How does an antibody grip a surface made largely of helix, where small alanines and greasy leucines lie among charged and polar side chains? It has to cover the nonpolar patches while leaving the polar groups with partners or with access to water. The target here is a putative monooxygenase from Paracoccaceae, and the binder is an antibody Fv.

Target sequence: MALTILAQVRAVSGTEDQTRAEMTKLLAPTRAEAGCLFYDFYADNNDPCLFLFFEEWESRAHLEAHLQSPHLQACRAATADLGLTWVVNELSKVE

Starting binder: VH: QVQLVQSGAEVKKPGSSVKVSCKASGYTFTDNKINWVRQAPGQGLEWMGWIDPETGLIYYNPKFKGRVTITADKSTSTAYMELSSLRSEDTAVYYCARYEWGVGMDYWGQGTTVTVSS VL: DIVMTQSPDSLAVSLGERATINCRSSQSLPYMFGGYFLEWYQQKPGQPPKLLIYKASTRASGVPDRFSGSGSGTDFTLTISSLQAEDVAVYYCFHSQSGSLTFGGGTKVEIK

Binder residues carry H: for the heavy chain or L: for the light chain, while target residues have no prefix. Numbering runs sequentially along each chain rather than following an antibody scheme. All structures and outcomes here come from computation, not from measurement.

At the start, the heavy chain faces the target helix running from Arg60 to Gln68, with a salt bridge between H:Lys33 and Glu64. The light chain reaches Gln73 and Arg76 on the next helix and the strand bearing Trp86 and Val88. Each step is made on, and compared with, the best design so far, and its replacements are kept only if they improve on it.

Step 1. Does H:Leu57→Lys hurt or help binding to the target?

Prediction: It hurts. In CDR-H2, the leucine rests against Ala61, whereas the lysine lies against Ala65. Alanine offers nothing to a positive charge, so this patch probably suits a nonpolar side chain better. The leucine stays.

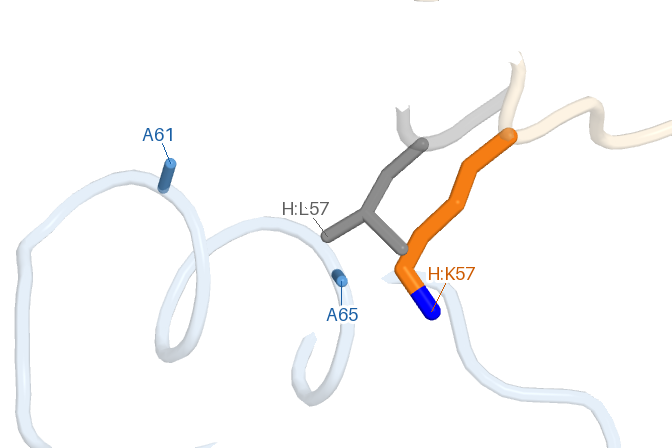
H:Leu57→Lys beside Ala61 and Ala65, with the old side chain in gray, the new one in orange and target residues in blue. Each close-up shows one of several predicted models, with close polar atoms joined by dashes; some don't hold up in repeat predictions, and the text doesn't count them.

Step 2. What do H:Trp101→Ser and L:Tyr31→Lys do to complex formation?

Prediction: They disfavour it. The CDR-H3 tryptophan covers Arg60 and Glu64. Serine still touches Arg60 and hydrogen-bonds to Glu64, but offers far less surface, and H:Lys33 loses its packing against Glu64. In CDR-L1, lysine keeps the tyrosine's backbone hydrogen bonds to Trp86 and Val88, so the missing tryptophan ring is the likelier cause.

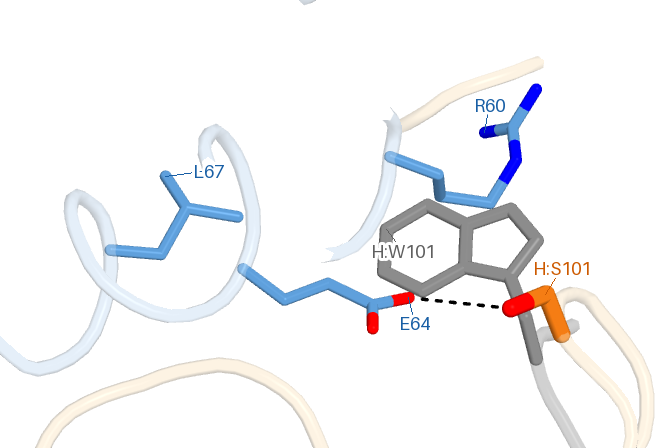
H:Trp101→Ser near Arg60, Glu64 and Leu67.

Step 3. Are H:Trp101→Phe and L:Tyr31→Lys enhancing, neutral or detrimental for affinity?

Prediction: Neutral, so the starting design stands. Phenylalanine meets both Arg60 and Glu64, and L:Lys31 again keeps the backbone bonds. Only position H:101 differs from step 2, which suggests that a ring lying across these long side chains is worth more than serine's hydrogen bond.

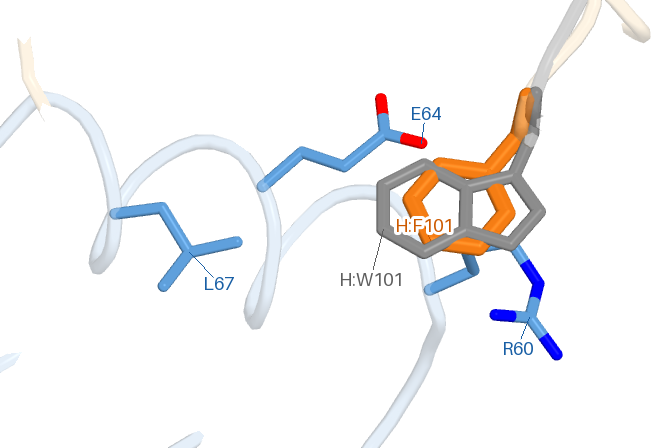
H:Trp101→Phe near Arg60, Glu64 and Leu67.

Step 4. Is binding hurt or helped by H:Leu57→Val?

Prediction: Helped, and the valine is carried forward. It keeps the contact with Ala61 and also touches His62. A short, branched, nonpolar side chain plausibly nestles more closely against this shallow part of the helix.

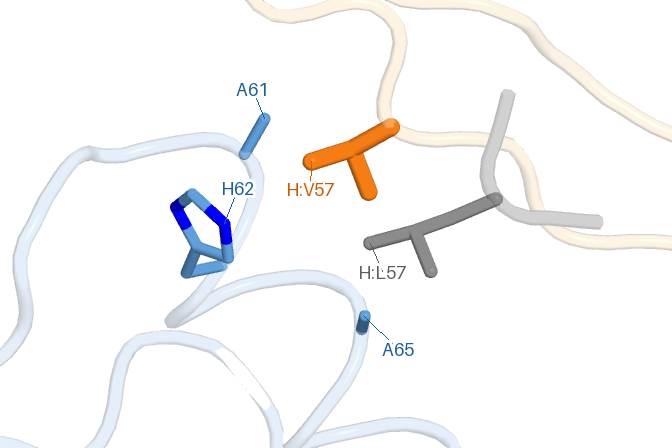
H:Leu57→Val beside Ala61, His62 and Ala65.

Step 5. How does complex formation respond to H:Val57→Leu with H:Trp101→Phe?

Prediction: It is disfavoured. Leucine here reaches both Ala61 and His62, as valine does, and phenylalanine keeps Arg60 and Glu64, so the contacts do not explain the drop. Undoing step 4 probably contributes, though the smaller ring may too.

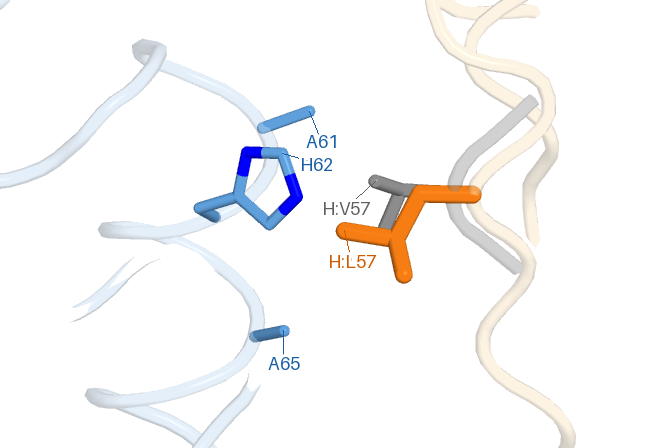
H:Val57→Leu beside Ala61, His62 and Ala65.

Step 6. Is the effect of H:Trp101→Tyr and L:Phe33→Val on affinity enhancing, neutral or detrimental?

Prediction: Strongly detrimental. Beforehand, the tryptophan covers Arg60 and Glu64, and the CDR-L1 phenylalanine lies against Ile5 and Val88. Afterwards the binder cannot be placed reliably, so there are no new contacts to read. Valine may be too short for that hydrophobic patch, but the tyrosine could share the blame.

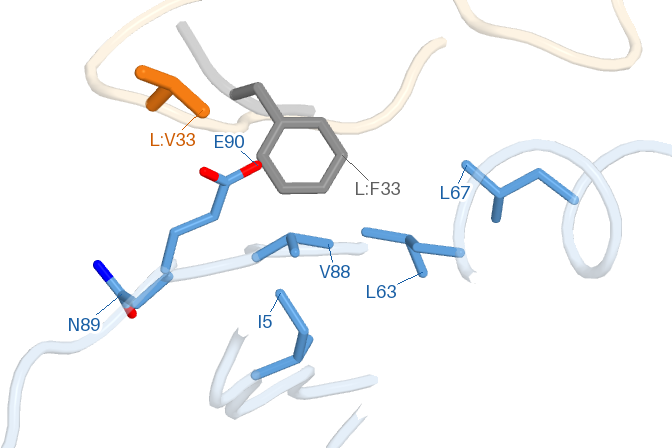
L:Phe33→Val with Ile5, Leu63, Leu67, Val88 and Glu90.

Step 7. Do H:Tyr59→Asp and H:Tyr99→Met help binding or hurt it?

Prediction: They hurt it badly. H:Tyr59 in CDR-H2 lies over Ala65 and Gln68 and hydrogen-bonds to the Gln68 backbone, while aspartate keeps only a contact with Gln68. In CDR-H3, H:Tyr99 merely grazes Glu64, and methionine finds no lasting partner. The binder shifts, and H:Trp50 leaves Ala61 and Glu64. Trading a well-seated ring for a short acid is the likelier source of the damage.

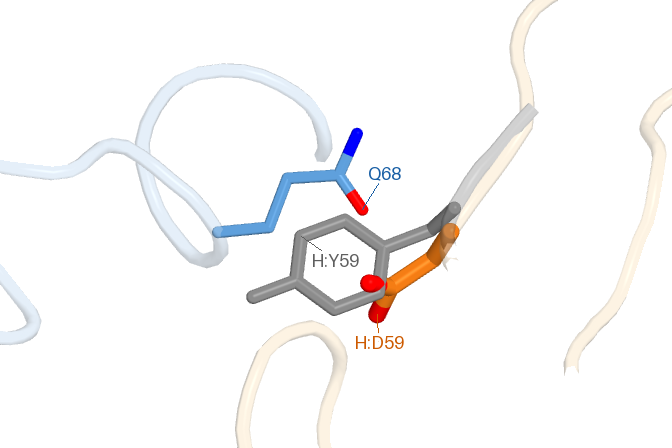
H:Tyr59→Asp beside Gln68, with the old binder laid onto the new pose.

Step 8. What happens to complex formation with L:Gln97→Thr and L:Gly99→His?

Prediction: It is strongly disfavoured. In CDR-L3, the glutamine touches Leu67, which the shorter threonine no longer does. The glycine backbone hydrogen-bonds to Gln68, whereas histidine leans on Gln73 instead, and H:Trp50 also loses its bond to Gln68. The loop seems to need a close approach to the end of the helix, which either replacement could spoil.

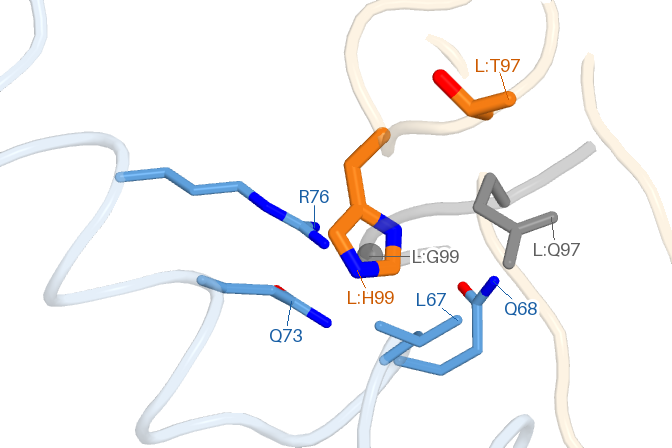
L:Gln97→Thr and L:Gly99→His near Leu67, Gln68, Gln73 and Arg76.

Step 9. For affinity, is H:Thr55→Lys enhancing, neutral or detrimental?

Prediction: Detrimental. This CDR-H2 threonine brushes Ser59, Ala61 and His62. Lysine settles against Ser59 but forms no salt bridge, while H:Trp50 loses Ala61 and L:Gly99 loses its bond to Gln68. A long side chain at this edge may nudge the binder out of place.

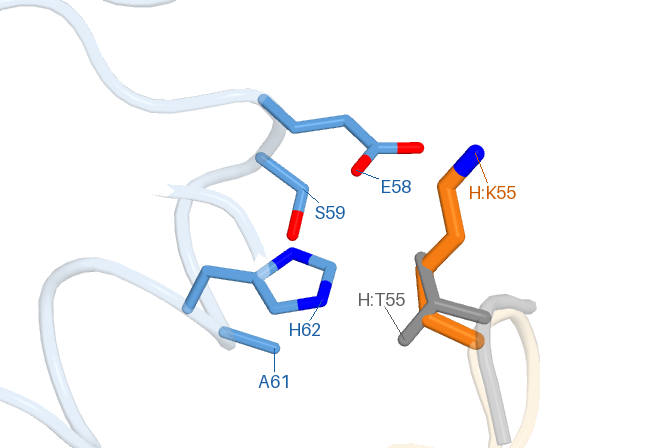
H:Thr55→Lys near Glu58, Ser59, Ala61 and His62.

Step 10. Does pairing H:Asp52→Phe with H:Val57→Thr hurt or help binding?

Prediction: It hurts greatly. Phenylalanine touches Ala61, as the CDR-H2 aspartate does, but threonine meets Ala65 in place of valine's Ala61 and His62. H:Trp50 comes away from Ala61, Glu64 and Ala65. The bulky ring may wedge the loop off the helix, and threonine's hydroxyl may suit the patch poorly; this step cannot separate the two.

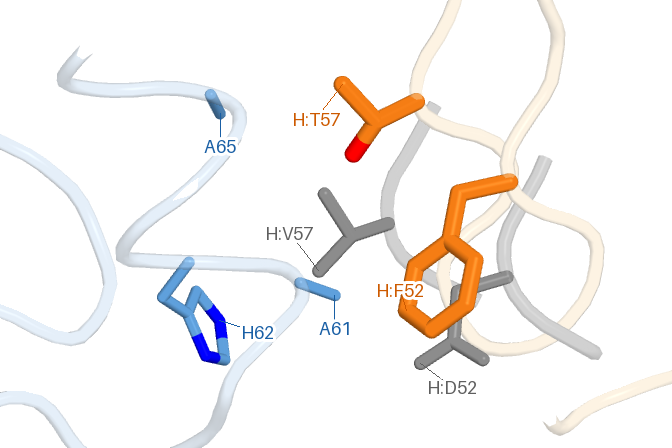
H:Asp52→Phe and H:Val57→Thr beside Ala61, His62 and Ala65.

Step 11. With H:Val57 now in place, how do H:Trp101→Phe and L:Tyr31→Lys affect complex formation?

Prediction: They disfavour it. Phenylalanine keeps Arg60 but loses Glu64. L:Lys31 makes backbone bonds to Trp86 and Val88, where the tyrosine only skims Trp86, yet H:Tyr59 loses Ala65 and L:Gly99 loses its bond to Gln68. The same pair is neutral in step 3, so its effect appears to depend on the rest of the binder.

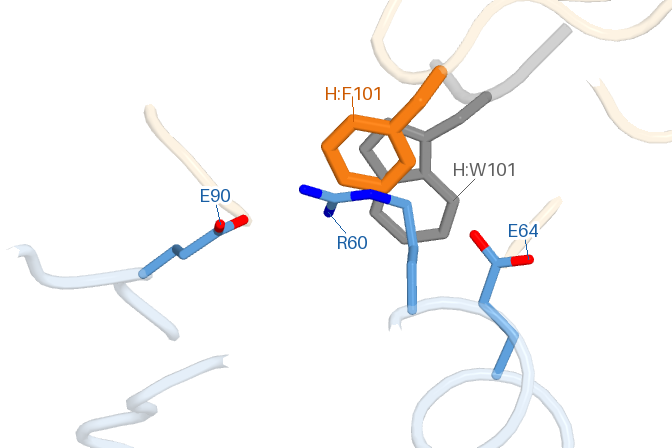
H:Trp101→Phe with Arg60, Glu64 and Glu90.

Step 12. Do L:Tyr31→Lys and L:Gln97→Leu count as enhancing, neutral or detrimental for affinity?

Prediction: Enhancing, and both are carried forward. Leucine keeps the contact with Leu67, now as a fully nonpolar partner, and its backbone bonds to Gln68. The L:Gly99 backbone switches from Gln68 to Leu67, and L:Phe33 gains Leu63. Lysine gives up the tyrosine's light touch on Trp86 and makes no lasting contact, so the leucine is the more plausible contributor, although it is not tested alone.

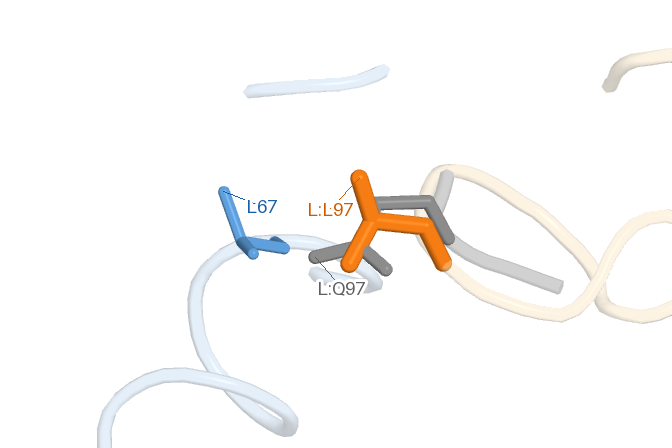
L:Gln97→Leu against Leu67.

Step 13. Will L:Gln27→Asn and L:Phe33→Ile hurt or help binding?

Prediction: They hurt. The phenylalanine spans Leu63, Val88 and Glu90, while isoleucine reaches only Val88. The shorter asparagine, also in CDR-L1, loses glutamine's faint contact with Arg76, and the backbone bonds made by L:Leu97 and L:Gly99 in step 12 disappear. Together with step 6, this suggests that a branched aliphatic side chain cannot cover what the ring does, though both steps include another replacement.

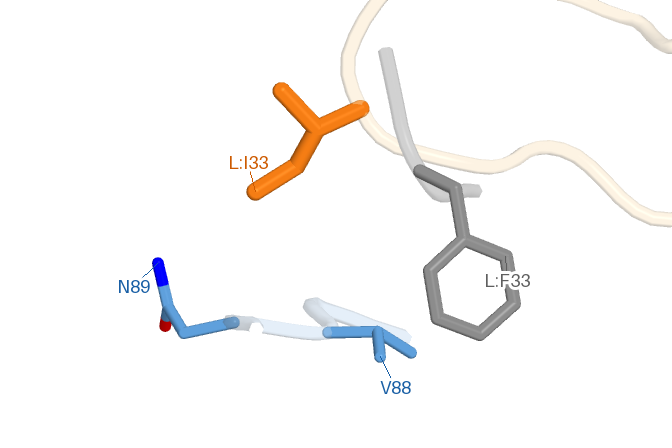
L:Phe33→Ile near Val88 and Asn89, with the old binder laid onto the new pose.

Step 14. What is the outcome of H:Tyr99→Val and L:Ser98→Leu for complex formation?

Prediction: It is favoured, and both are carried forward. The CDR-L3 serine only brushes Leu67, Gln68 and Arg76, whereas leucine sits firmly against Leu67 and Arg76, probably filling space between the helices. L:Gln27 and the L:Ser28 backbone gain hydrogen bonds to Arg76, although L:Leu97 loses its bond to Gln68. H:Val99 drops the tyrosine's marginal contact with Glu64, so any benefit from it would be indirect.

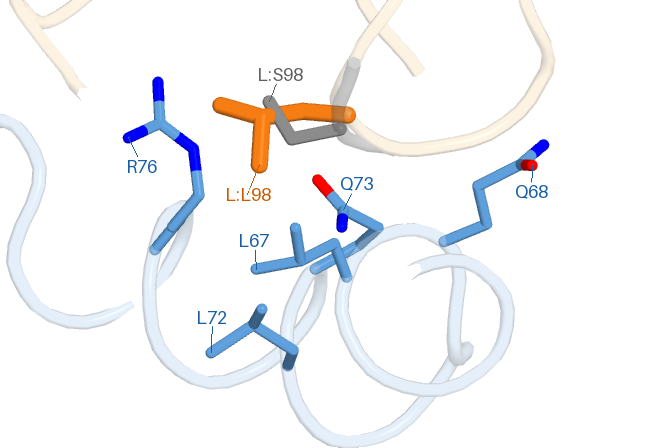
L:Ser98→Leu among Leu67, Gln68, Leu72, Gln73 and Arg76.

Step 15. Are H:Asp52→Lys and L:Gly99→Tyr enhancing, neutral or detrimental for affinity?

Prediction: Strongly detrimental. Lysine still touches Ala61. Tyrosine keeps the backbone bond to Leu67 and spreads over Gln68, Gln73 and Arg76, but glycine's bond to Gln68 is gone. Meanwhile H:Trp50 loses Ala61 and Ala65, and H:Val57 loses His62. Added bulk at either position may lever the binder away, so new contacts need not mean a better fit.

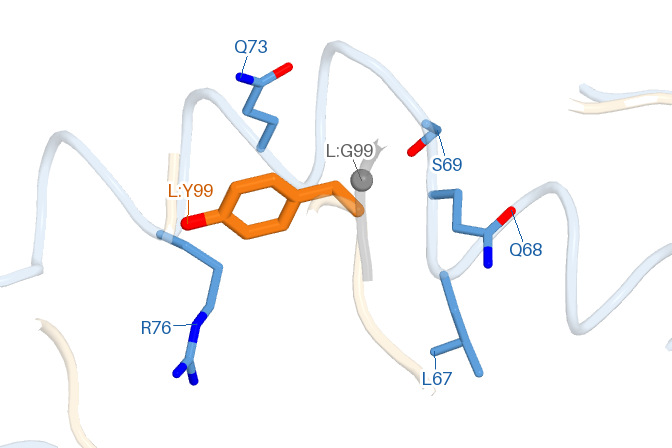
L:Gly99→Tyr near Leu67, Gln68, Ser69, Gln73 and Arg76.

Step 16. Is binding helped or hurt by H:Lys33→Leu and L:Leu98→Ser?

Prediction: Hurt, and severely. Leucine in CDR-H1 cannot form the salt bridge with Glu64 and only skims that residue and Ala61. Serine gives up the packing against Leu67 and Arg76, and the hydrogen bonds from L:Gln27 and L:Ser28 to Arg76 vanish. Losing a charge pair and losing nonpolar cover could each contribute.

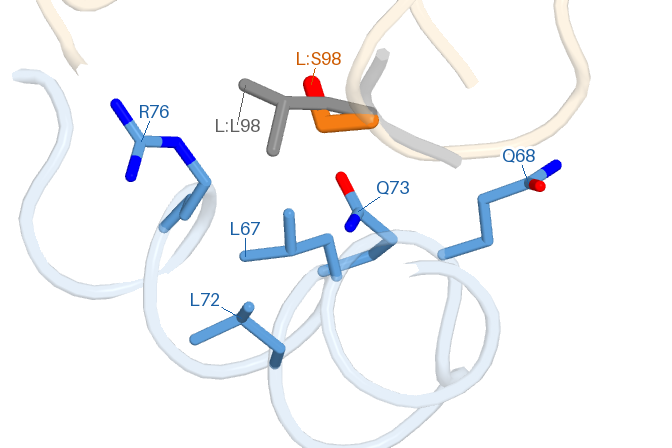
L:Leu98→Ser among Leu67, Gln68, Leu72, Gln73 and Arg76.

The best design overall is the one from step 14, carrying H:Leu57→Val, H:Tyr99→Val, L:Tyr31→Lys, L:Gln97→Leu and L:Ser98→Leu. It is predicted to bind far better than the start, and its interface is modelled with confidence.

Final binder: VH: QVQLVQSGAEVKKPGSSVKVSCKASGYTFTDNKINWVRQAPGQGLEWMGWIDPETGVIYYNPKFKGRVTITADKSTSTAYMELSSLRSEDTAVYYCARVEWGVGMDYWGQGTTVTVSS VL: DIVMTQSPDSLAVSLGERATINCRSSQSLPKMFGGYFLEWYQQKPGQPPKLLIYKASTRASGVPDRFSGSGSGTDFTLTISSLQAEDVAVYYCFHSLLGSLTFGGGTKVEIK

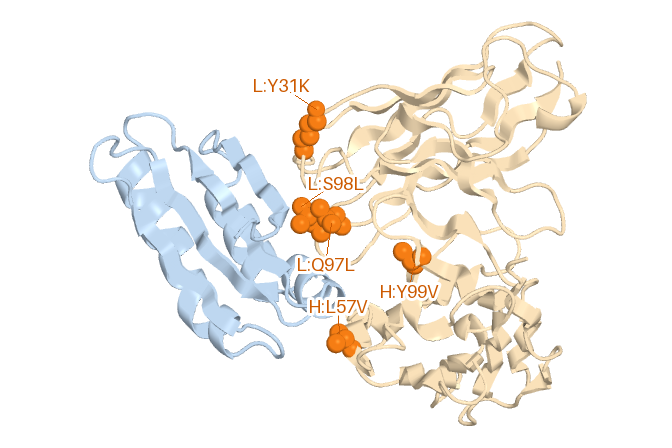
The whole final complex, with the target in pale blue, the binder in pale orange and side chains that differ from the start as orange spheres.

What does this target want from a binder? Along the helix from Arg60 to Gln68, the predictions favour a positive charge at H:33 to pair with Glu64, and broad rings lying across the surface: H:Trp50, H:Tyr59 and H:Trp101. Beside Ala61 and His62 they favour a compact nonpolar valine at H:57, the only gain traced to a single replacement.

Around Leu67, they favour hydrophobic cover from leucines at L:97 and L:98, and from L:Phe33, which also spans Leu63, Val88 and Glu90. Glycine at L:99 leaves its backbone close enough to bond with Leu67 and Gln68, while L:Gln27 and L:Ser28 supply polar partners for Arg76.

The predictions argue against lysine at H:55 or H:57, extra bulk at H:52 or L:99, and smaller side chains at H:59, H:101 or L:33. Apart from the lysines, these warnings come from paired replacements, so they are less certain for any single position.